User: The target is the HTH-type transcriptional regulator BetI, from Mycobacteriales: MGRGWRRGCAGAVILGTMRSKQKILDATLGLIAEGGFEDVTIAAVARAAGVTRQTVYSIFSTREDMISEAMVGLVVDVIGGIRENADRAETPSEFVVEMIVAARNVVRSEPVLNSLLRSGNANPLFDPDVVDRAEPVARQFLDGYIERNPQFDSTRFEGIERVLIRVALSVILFDDAQIRDDDGLRSYLRRWLIPLLF

The starting binder is this nanobody: EVQLLESGGGEVQPGGSLRLSCAASGFNLGYSIMSWYRQAPGKQREWVSVIITDSLTFYAESVKGRFTISRDNAKNTLYLQMSSLRAEDTAVYYCARLEGERGAGGPSSWGQGTLVTVKP

Here is the predicted structure of the unmutated complex.
Amino acid sequence: MGRGWRRGCAGAVILGTMRSKQKILDATLGLIAEGGFEDVTIAAVARAAGVTRQTVYSIFSTREDMISEAMVGLVVDVIGGIRENADRAETPSEFVVEMIVAARNVVRSEPVLNSLLRSGNANPLFDPDVVDRAEPVARQFLDGYIERNPQFDSTRFEGIERVLIRVALSVILFDDAQIRDDDGLRSYLRRWLIPLLF
Amino acid sequence: EVQLLESGGGEVQPGGSLRLSCAASGFNLGYSIMSWYRQAPGKQREWVSVIITDSLTFYAESVKGRFTISRDNAKNTLYLQMSSLRAEDTAVYYCARLEGERGAGGPSSWGQGTLVTVKP
């Protein structure tokens, strides 16, 4: 995670004139990954980013604003990673399988998300609104796939967003030996989920 | 081929408003993560806003409450409504498509930019 965050978006890095905002956001994510949200203080972030506390305050009004903007970048990366991997699927049922597999893999590979999943009260997947917040994203994935593949019946994807989100949350949160690796998860989804939807 | 064309820039007084547009072709903007960036003279390009879905949008702290990102999927066009403009908002504004290519980082496509100048 720490290398790939928006490096290209900032354009060519000007050596010797670092983007203080990006350094602060990267440091914020690094501290969350190491010790959770409690470890994120203005002082700790300034130290990790190599800037003064005054510099941090000149950019962010509060600790919470700083954390929120850092988490926005993470959300964008997560969604992009899921789309990149799932878009390789050749059929609608494979798209559904690969979307769930990709979601789990992105969560597993992200140090921030790994730290948060181990945290009881800070785990974002336990937020009571998570399904409502994820639904528009899932709909956008499904609709985008059909738009790129108009030969398939679009009714296959009607109304499945929430069940897909609930299954994805379950396999992300609750590991076991049967689904631990990707092939095990694919076999599980093909056996138990796909026949219900297709 | 992917193309992004920004427009709507110009000169405006402090406190004024402008709406920037970004016409997209070669892809469906409504199924993409879209963003606005800006680059002030002599400074690095910085993120301004992102639209992930029509109900999931985020803003840089410096523009929160003053700028609104939106899109019209029927016109395949992204918008940035800017209000309460300040001198520090003077920059070239760029539309960007954020499609995650592993290892590439950042936007996959950029527009040419549109200049916004806030003058007394």

Expert: Every structure and outcome here is a computational prediction rather than an experimental measurement.

User: What happens with leucine in place of the binder's Ile52 and glycine in place of Pro107?

Expert: The design scores far below the start, which remains the parent sequence. Ile52, in CDR2, rests against the target's Val76 and Ile79 and makes a backbone hydrogen bond to Gln140, while Pro107 in CDR3 only grazes target Cys9. Losing Ile52 seems the likelier cause, but the variant has no reliably predicted placement.

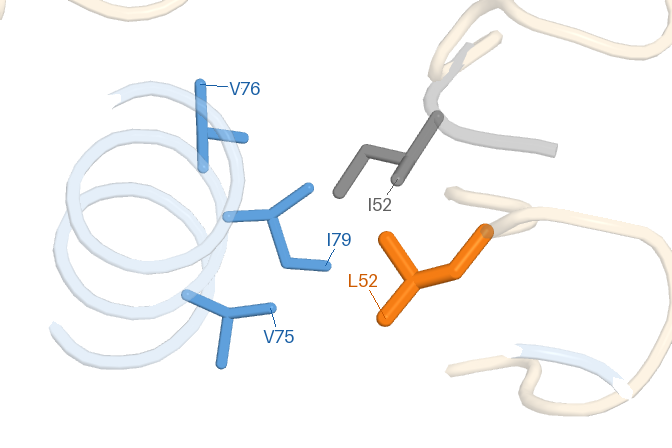
Leucine (orange) replaces Ile52 (gray) near target Val75, Val76 and Ile79 (blue). In every panel, a dashed line is a polar contact in that particular model; a bond that most other predictions lack is treated as absent in the text.

User: What about leucine in place of Tyr31 and phenylalanine in place of Ile33?

Expert: This CDR1 pair scores above the start and becomes the parent sequence. Leu31 keeps tyrosine's backbone hydrogen bond to target Arg83 and its packing against Asp143, Gly144 and Glu147. Position 33 trades target Val76 for Ile79, Gly80 and Arg83 as the binder shifts. The ring may cover that helix better, though both substitutions arrive together.

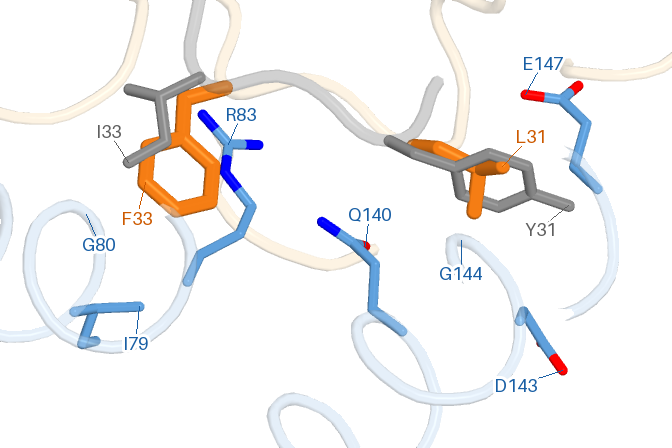
Leu31 and Phe33 replace tyrosine and isoleucine beside target Ile79, Arg83 and Glu147.

User: And valine in place of Leu31, with asparagine in place of Arg102?

Expert: That scores below the parent sequence. The shorter Val31 loses target Arg83 and Glu147, and in CDR3, Asn102 gives up arginine's salt bridge with target Asp77. The binder moves, and either loss could matter.

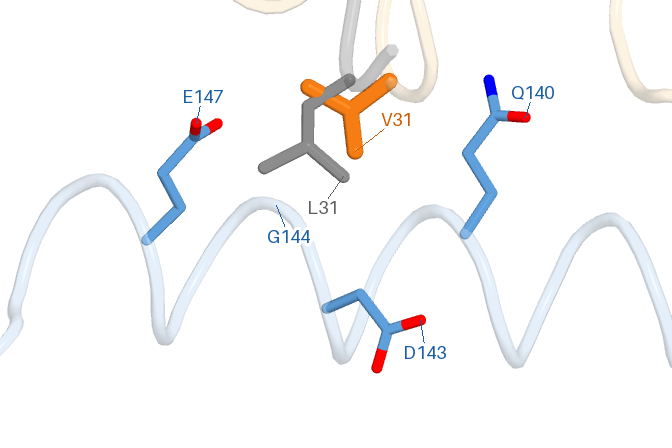
Valine replaces Leu31 near target Gln140, Asp143 and Gly144.

User: Serine in place of Asn28 and glutamate in place of Ser32?

Expert: The design scores about level, so neither CDR1 substitution is kept. Ser28 retains the hydrogen bond to target Glu147 but loses the packing, while Glu32 turns a faint contact with target Arg83 into a salt bridge. The effects may cancel, or both may be small.

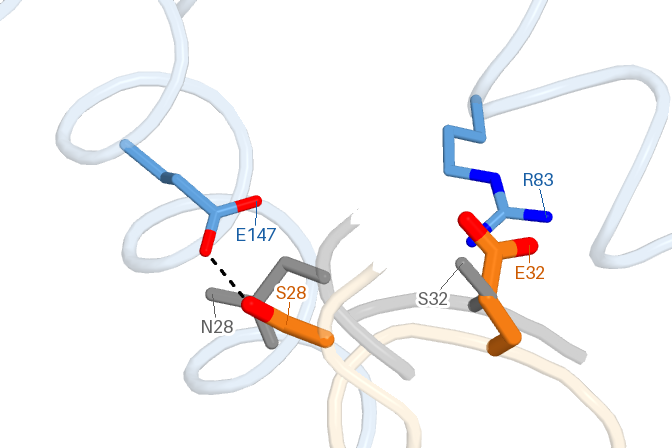
Ser28 and Glu32 replace asparagine and serine near target Glu147 and Arg83.

User: How does tyrosine in place of Asn28 fare with glutamine in place of Arg102?

Expert: It scores far below the parent sequence. Tyr28 lies against target Glu147 without asparagine's hydrogen bond, and neutral Gln102 loses the salt bridge to target Asp77. Both designs lacking Arg102 fall, suggesting that its charge matters, although neither isolates it.

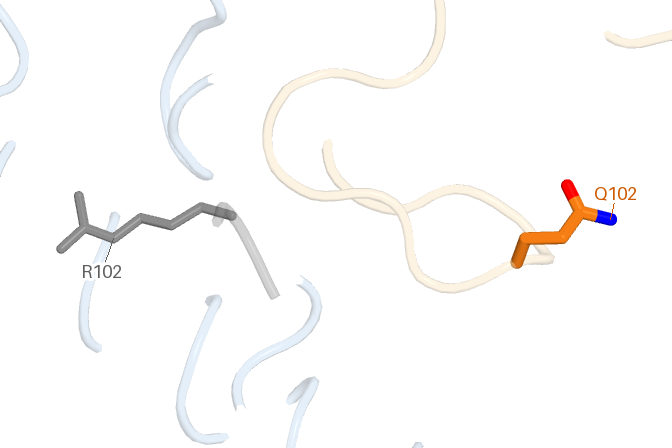
Glutamine replaces Arg102, with the old binder overlaid on the new pose.

User: Arginine in place of Asn28 and glutamate in place of Gly30?

Expert: Together they score below the parent sequence. Arg28 forms a salt bridge with target Glu147, and Glu30 gains a backbone hydrogen bond to target Gln140. However, the binder shifts, and its Thr53 and framework Arg71 both lose Gln140, which may outweigh the gains.

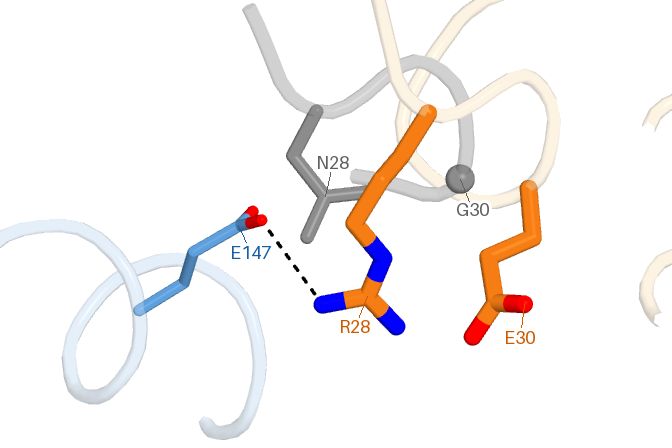
Arg28 and Glu30 replace asparagine and glycine, shown with target Glu147.

User: What does glutamine in place of Gly105 do?

Expert: It scores on a par with the parent sequence and is dropped. This CDR3 glycine has no stable partner, and glutamine merely brushes target Gln22. A new backbone hydrogen bond from binder Ala104 to target Asp77 brings no evident benefit.

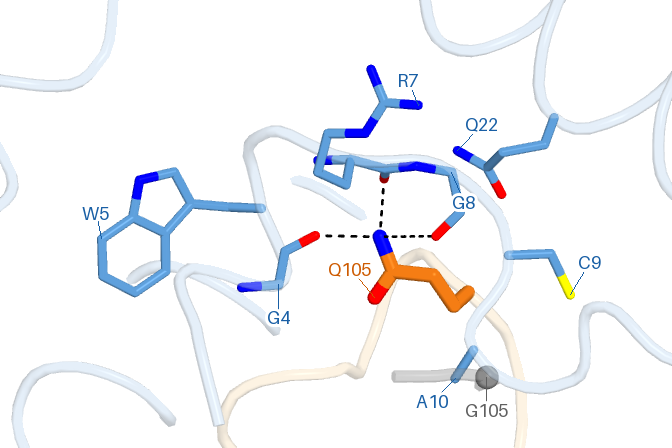
Glutamine replaces Gly105 near target Arg7 and Gln22, with the old binder overlaid on the new pose.

User: Asparagine in place of Leu31?

Expert: This scores below the parent sequence. Asn31 keeps the backbone bond to target Arg83 and adds a hydrogen bond to Glu147, but stops packing against Asp143 and Glu147. A polar bond apparently cannot replace leucine's nonpolar bulk.

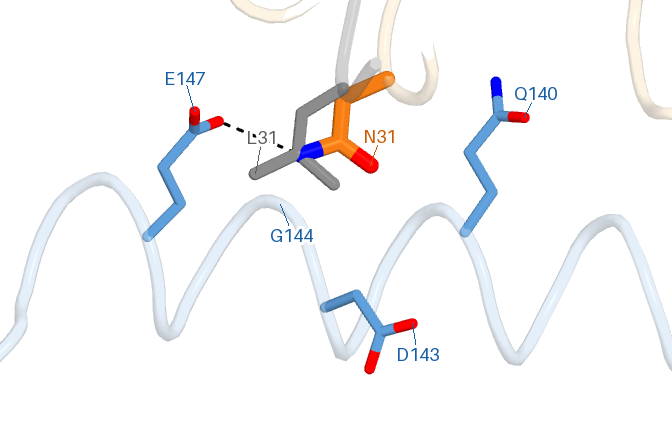
Asparagine replaces Leu31 beside target Asp143, Gly144 and Glu147.

User: Tyrosine in place of Ile52?

Expert: The design scores far below the parent sequence. No dependable arrangement of the complex emerges, so I can only infer that the large ring fits poorly where isoleucine meets target Val76 and Ile79.

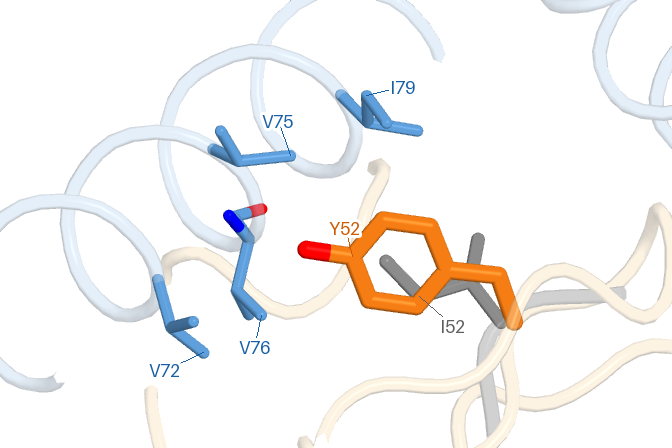
Tyrosine replaces Ile52, overlaid on the earlier pose near target Val72, Val75, Val76 and Ile79.

User: And tyrosine in place of Thr53?

Expert: That scores below the parent sequence. In CDR2, compact Thr53 sits against target Pro136, Val137 and Gln140, whereas tyrosine meets Ile79 and Gln140. Its bulk seems to displace the binder, whose Asn28 and Leu31 lose some packing while Ile52 loses its backbone hydrogen bond.

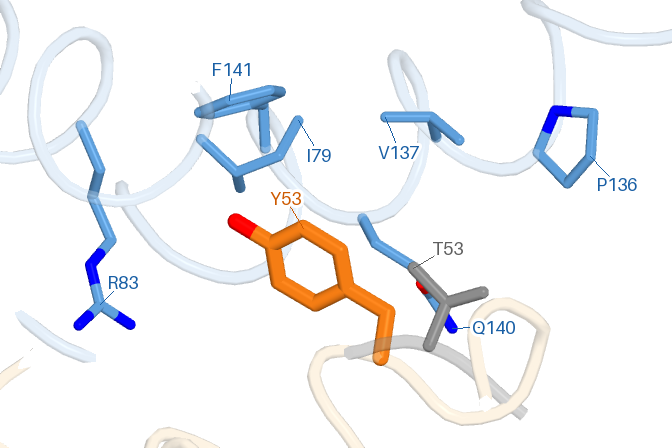
Tyrosine replaces Thr53 among target Ile79, Pro136, Val137 and Gln140.

User: What about arginine in place of Ser55 and serine in place of Glu101?

Expert: They score about even with the parent sequence, which stands. Arg55 in CDR2 touches target Pro136 as serine does. Ser101 in CDR3 removes a negative charge near target Glu84, but the binder shifts and Thr53 loses target Gln140, possibly offsetting any relief.

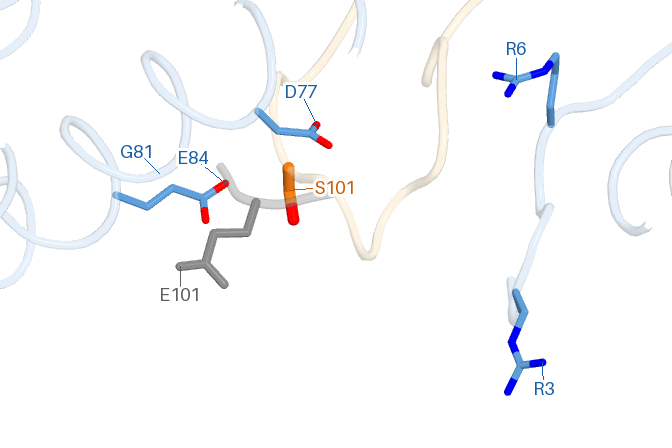
Serine replaces Glu101 near target Asp77 and Glu84.

User: Arginine in place of Glu101, alone?

Expert: Again the design scores level and is set aside. Arg101 only skims target Asp77 and forms no salt bridge. The repulsion between Glu101 and target Glu84 therefore appears to cost little.

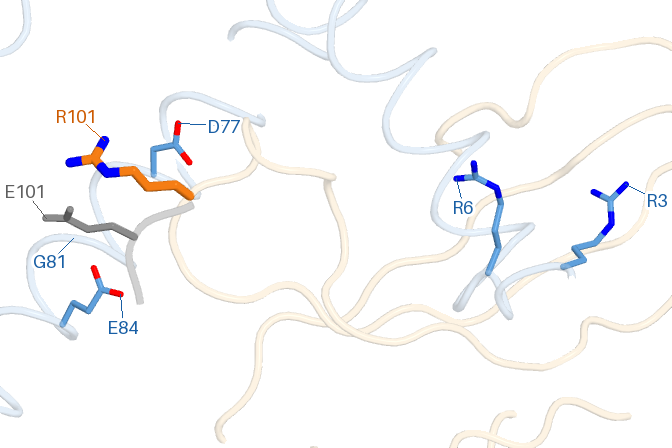
Arginine replaces Glu101 near target Asp77, Gly81 and Glu84.

User: Tryptophan in place of Phe33 and aspartate in place of Glu101?

Expert: This pair scores below the parent sequence. Trp33 gains target Val76 and a hydrogen bond to Gln140 but leaves Arg83, and Asp101 has no lasting contact. The binder repositions, gaining a salt bridge from Glu99 to target Arg83, while its Leu31, Ile52 and Arg71 lose their links to Arg83, Ile79 and Gln140, respectively. The larger ring may be responsible, though it is not tested alone.

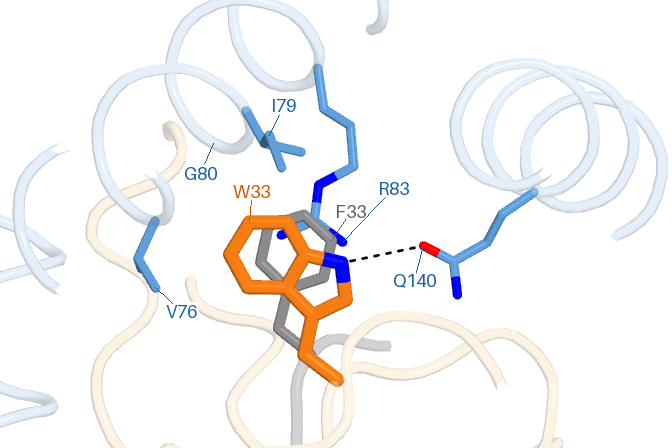
Tryptophan replaces Phe33 near target Val76, Ile79, Gly80 and Gln140.

User: Histidine in place of Leu31?

Expert: Histidine scores below the parent sequence. It hydrogen-bonds to target Glu147 but loses the Asp143 packing and the backbone bond to Arg83. As with asparagine, polarity seems a poor exchange for coverage.

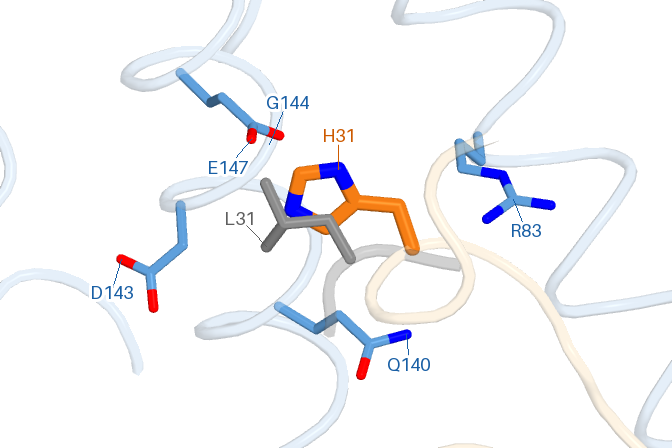
Histidine replaces Leu31 beside target Arg83, Asp143 and Glu147.

User: Leucine in place of Ala104?

Expert: The design scores above the parent sequence and takes its place. Alanine makes no consistent contact, whereas leucine reaches from CDR3 to target Val72 and Gly73, plausibly burying more nonpolar surface. Binder Gly103 also gains a backbone hydrogen bond to target Asp77.

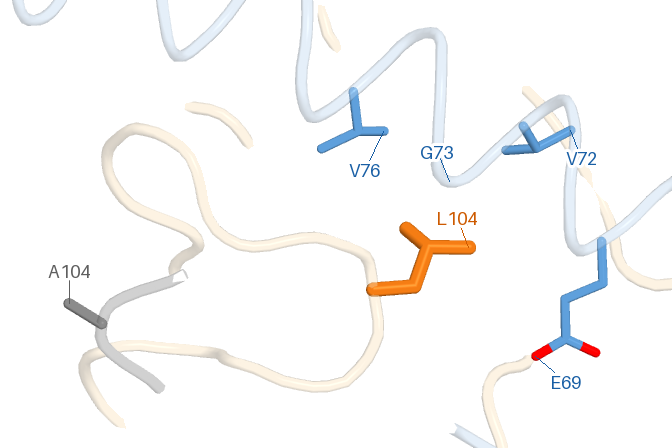
Leucine replaces Ala104 near target Val72 and Gly73, with the old binder overlaid on the new pose.

User: What happens with tyrosine back in place of Leu31?

Expert: It scores about the same, so leucine stays. Both residues contact target Arg83, Asp143 and Glu147. Tyrosine adds Gly144, while binder Asn28 loses its hydrogen bond to Glu147. The tie suggests that Phe33 accounts for the earlier CDR1 gain, although the background now differs.

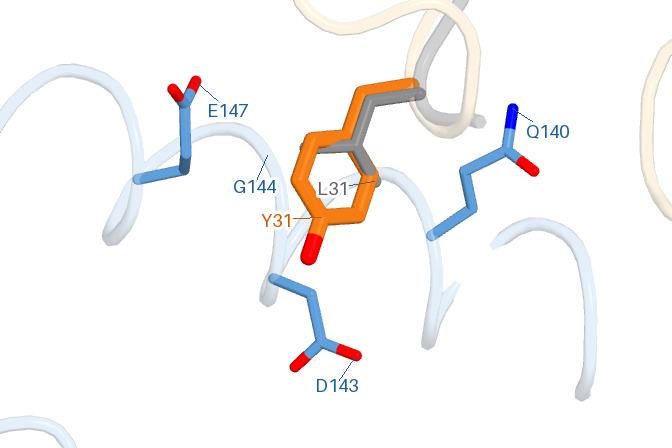
Tyrosine replaces Leu31 beside target Asp143, Gly144 and Glu147.

User: Leucine in place of Gly105?

Expert: This scores above the parent sequence and is kept. Where glycine has no regular partner, Leu105 nestles against target Lys21, Gln22 and Leu25, though binder Gly103 loses its bond to Asp77. Since glutamine here changes little in an earlier parent sequence, nonpolar packing probably matters more than size alone.

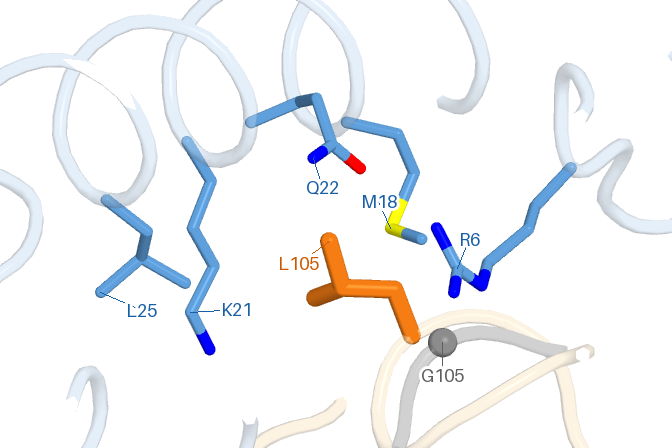
Leucine replaces Gly105 against target Lys21, Gln22 and Leu25.

User: Which design is best overall?

Expert: The one carrying Leu31, Phe33, Leu104 and Leu105 scores far above the start and has a confidently predicted interface: EVQLLESGGGEVQPGGSLRLSCAASGFNLGLSFMSWYRQAPGKQREWVSVIITDSLTFYAESVKGRFTISRDNAKNTLYLQMSSLRAEDTAVYYCARLEGERGLLGPSSWGQGTLVTVKP

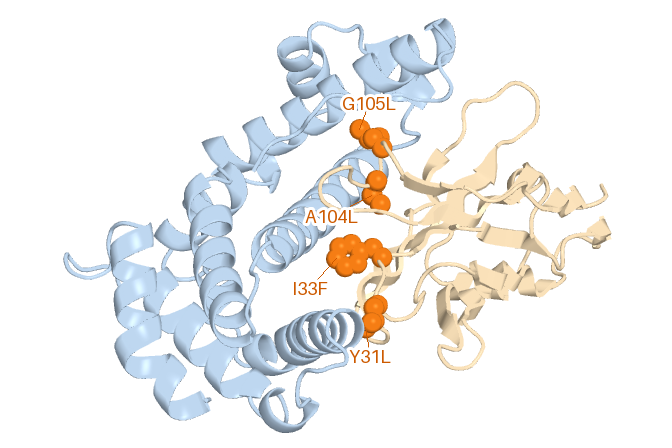
The final complex shows the target in pale blue, the binder in pale orange and the side chains that differ from the start as orange spheres.

User: What does this target want from a binder?

Expert: The predictions favor nonpolar cover along the target helix from Val72 to Gly80. The binder supplies it with phenylalanine at 33, isoleucine at 52 and leucine at 104, supported by Trp47, Val50 and Phe58. Leucine at 105 extends that cover toward target Leu25, and leucine or tyrosine at 31 suits the surface around target Asp143 and Glu147.

They also favor keeping compact Thr53, the hydrogen bonds from Asn28 and Arg71 to target Glu147 and Gln140, and probably Arg102, although its salt bridge is not among the final design's predicted contacts. They disfavor valine, asparagine or histidine at 31, tyrosine at 52 or 53, and possibly leucine at 52 or tryptophan at 33. New hydrogen bonds and salt bridges bring no predicted gain in binding in the designs that give up established packing for them.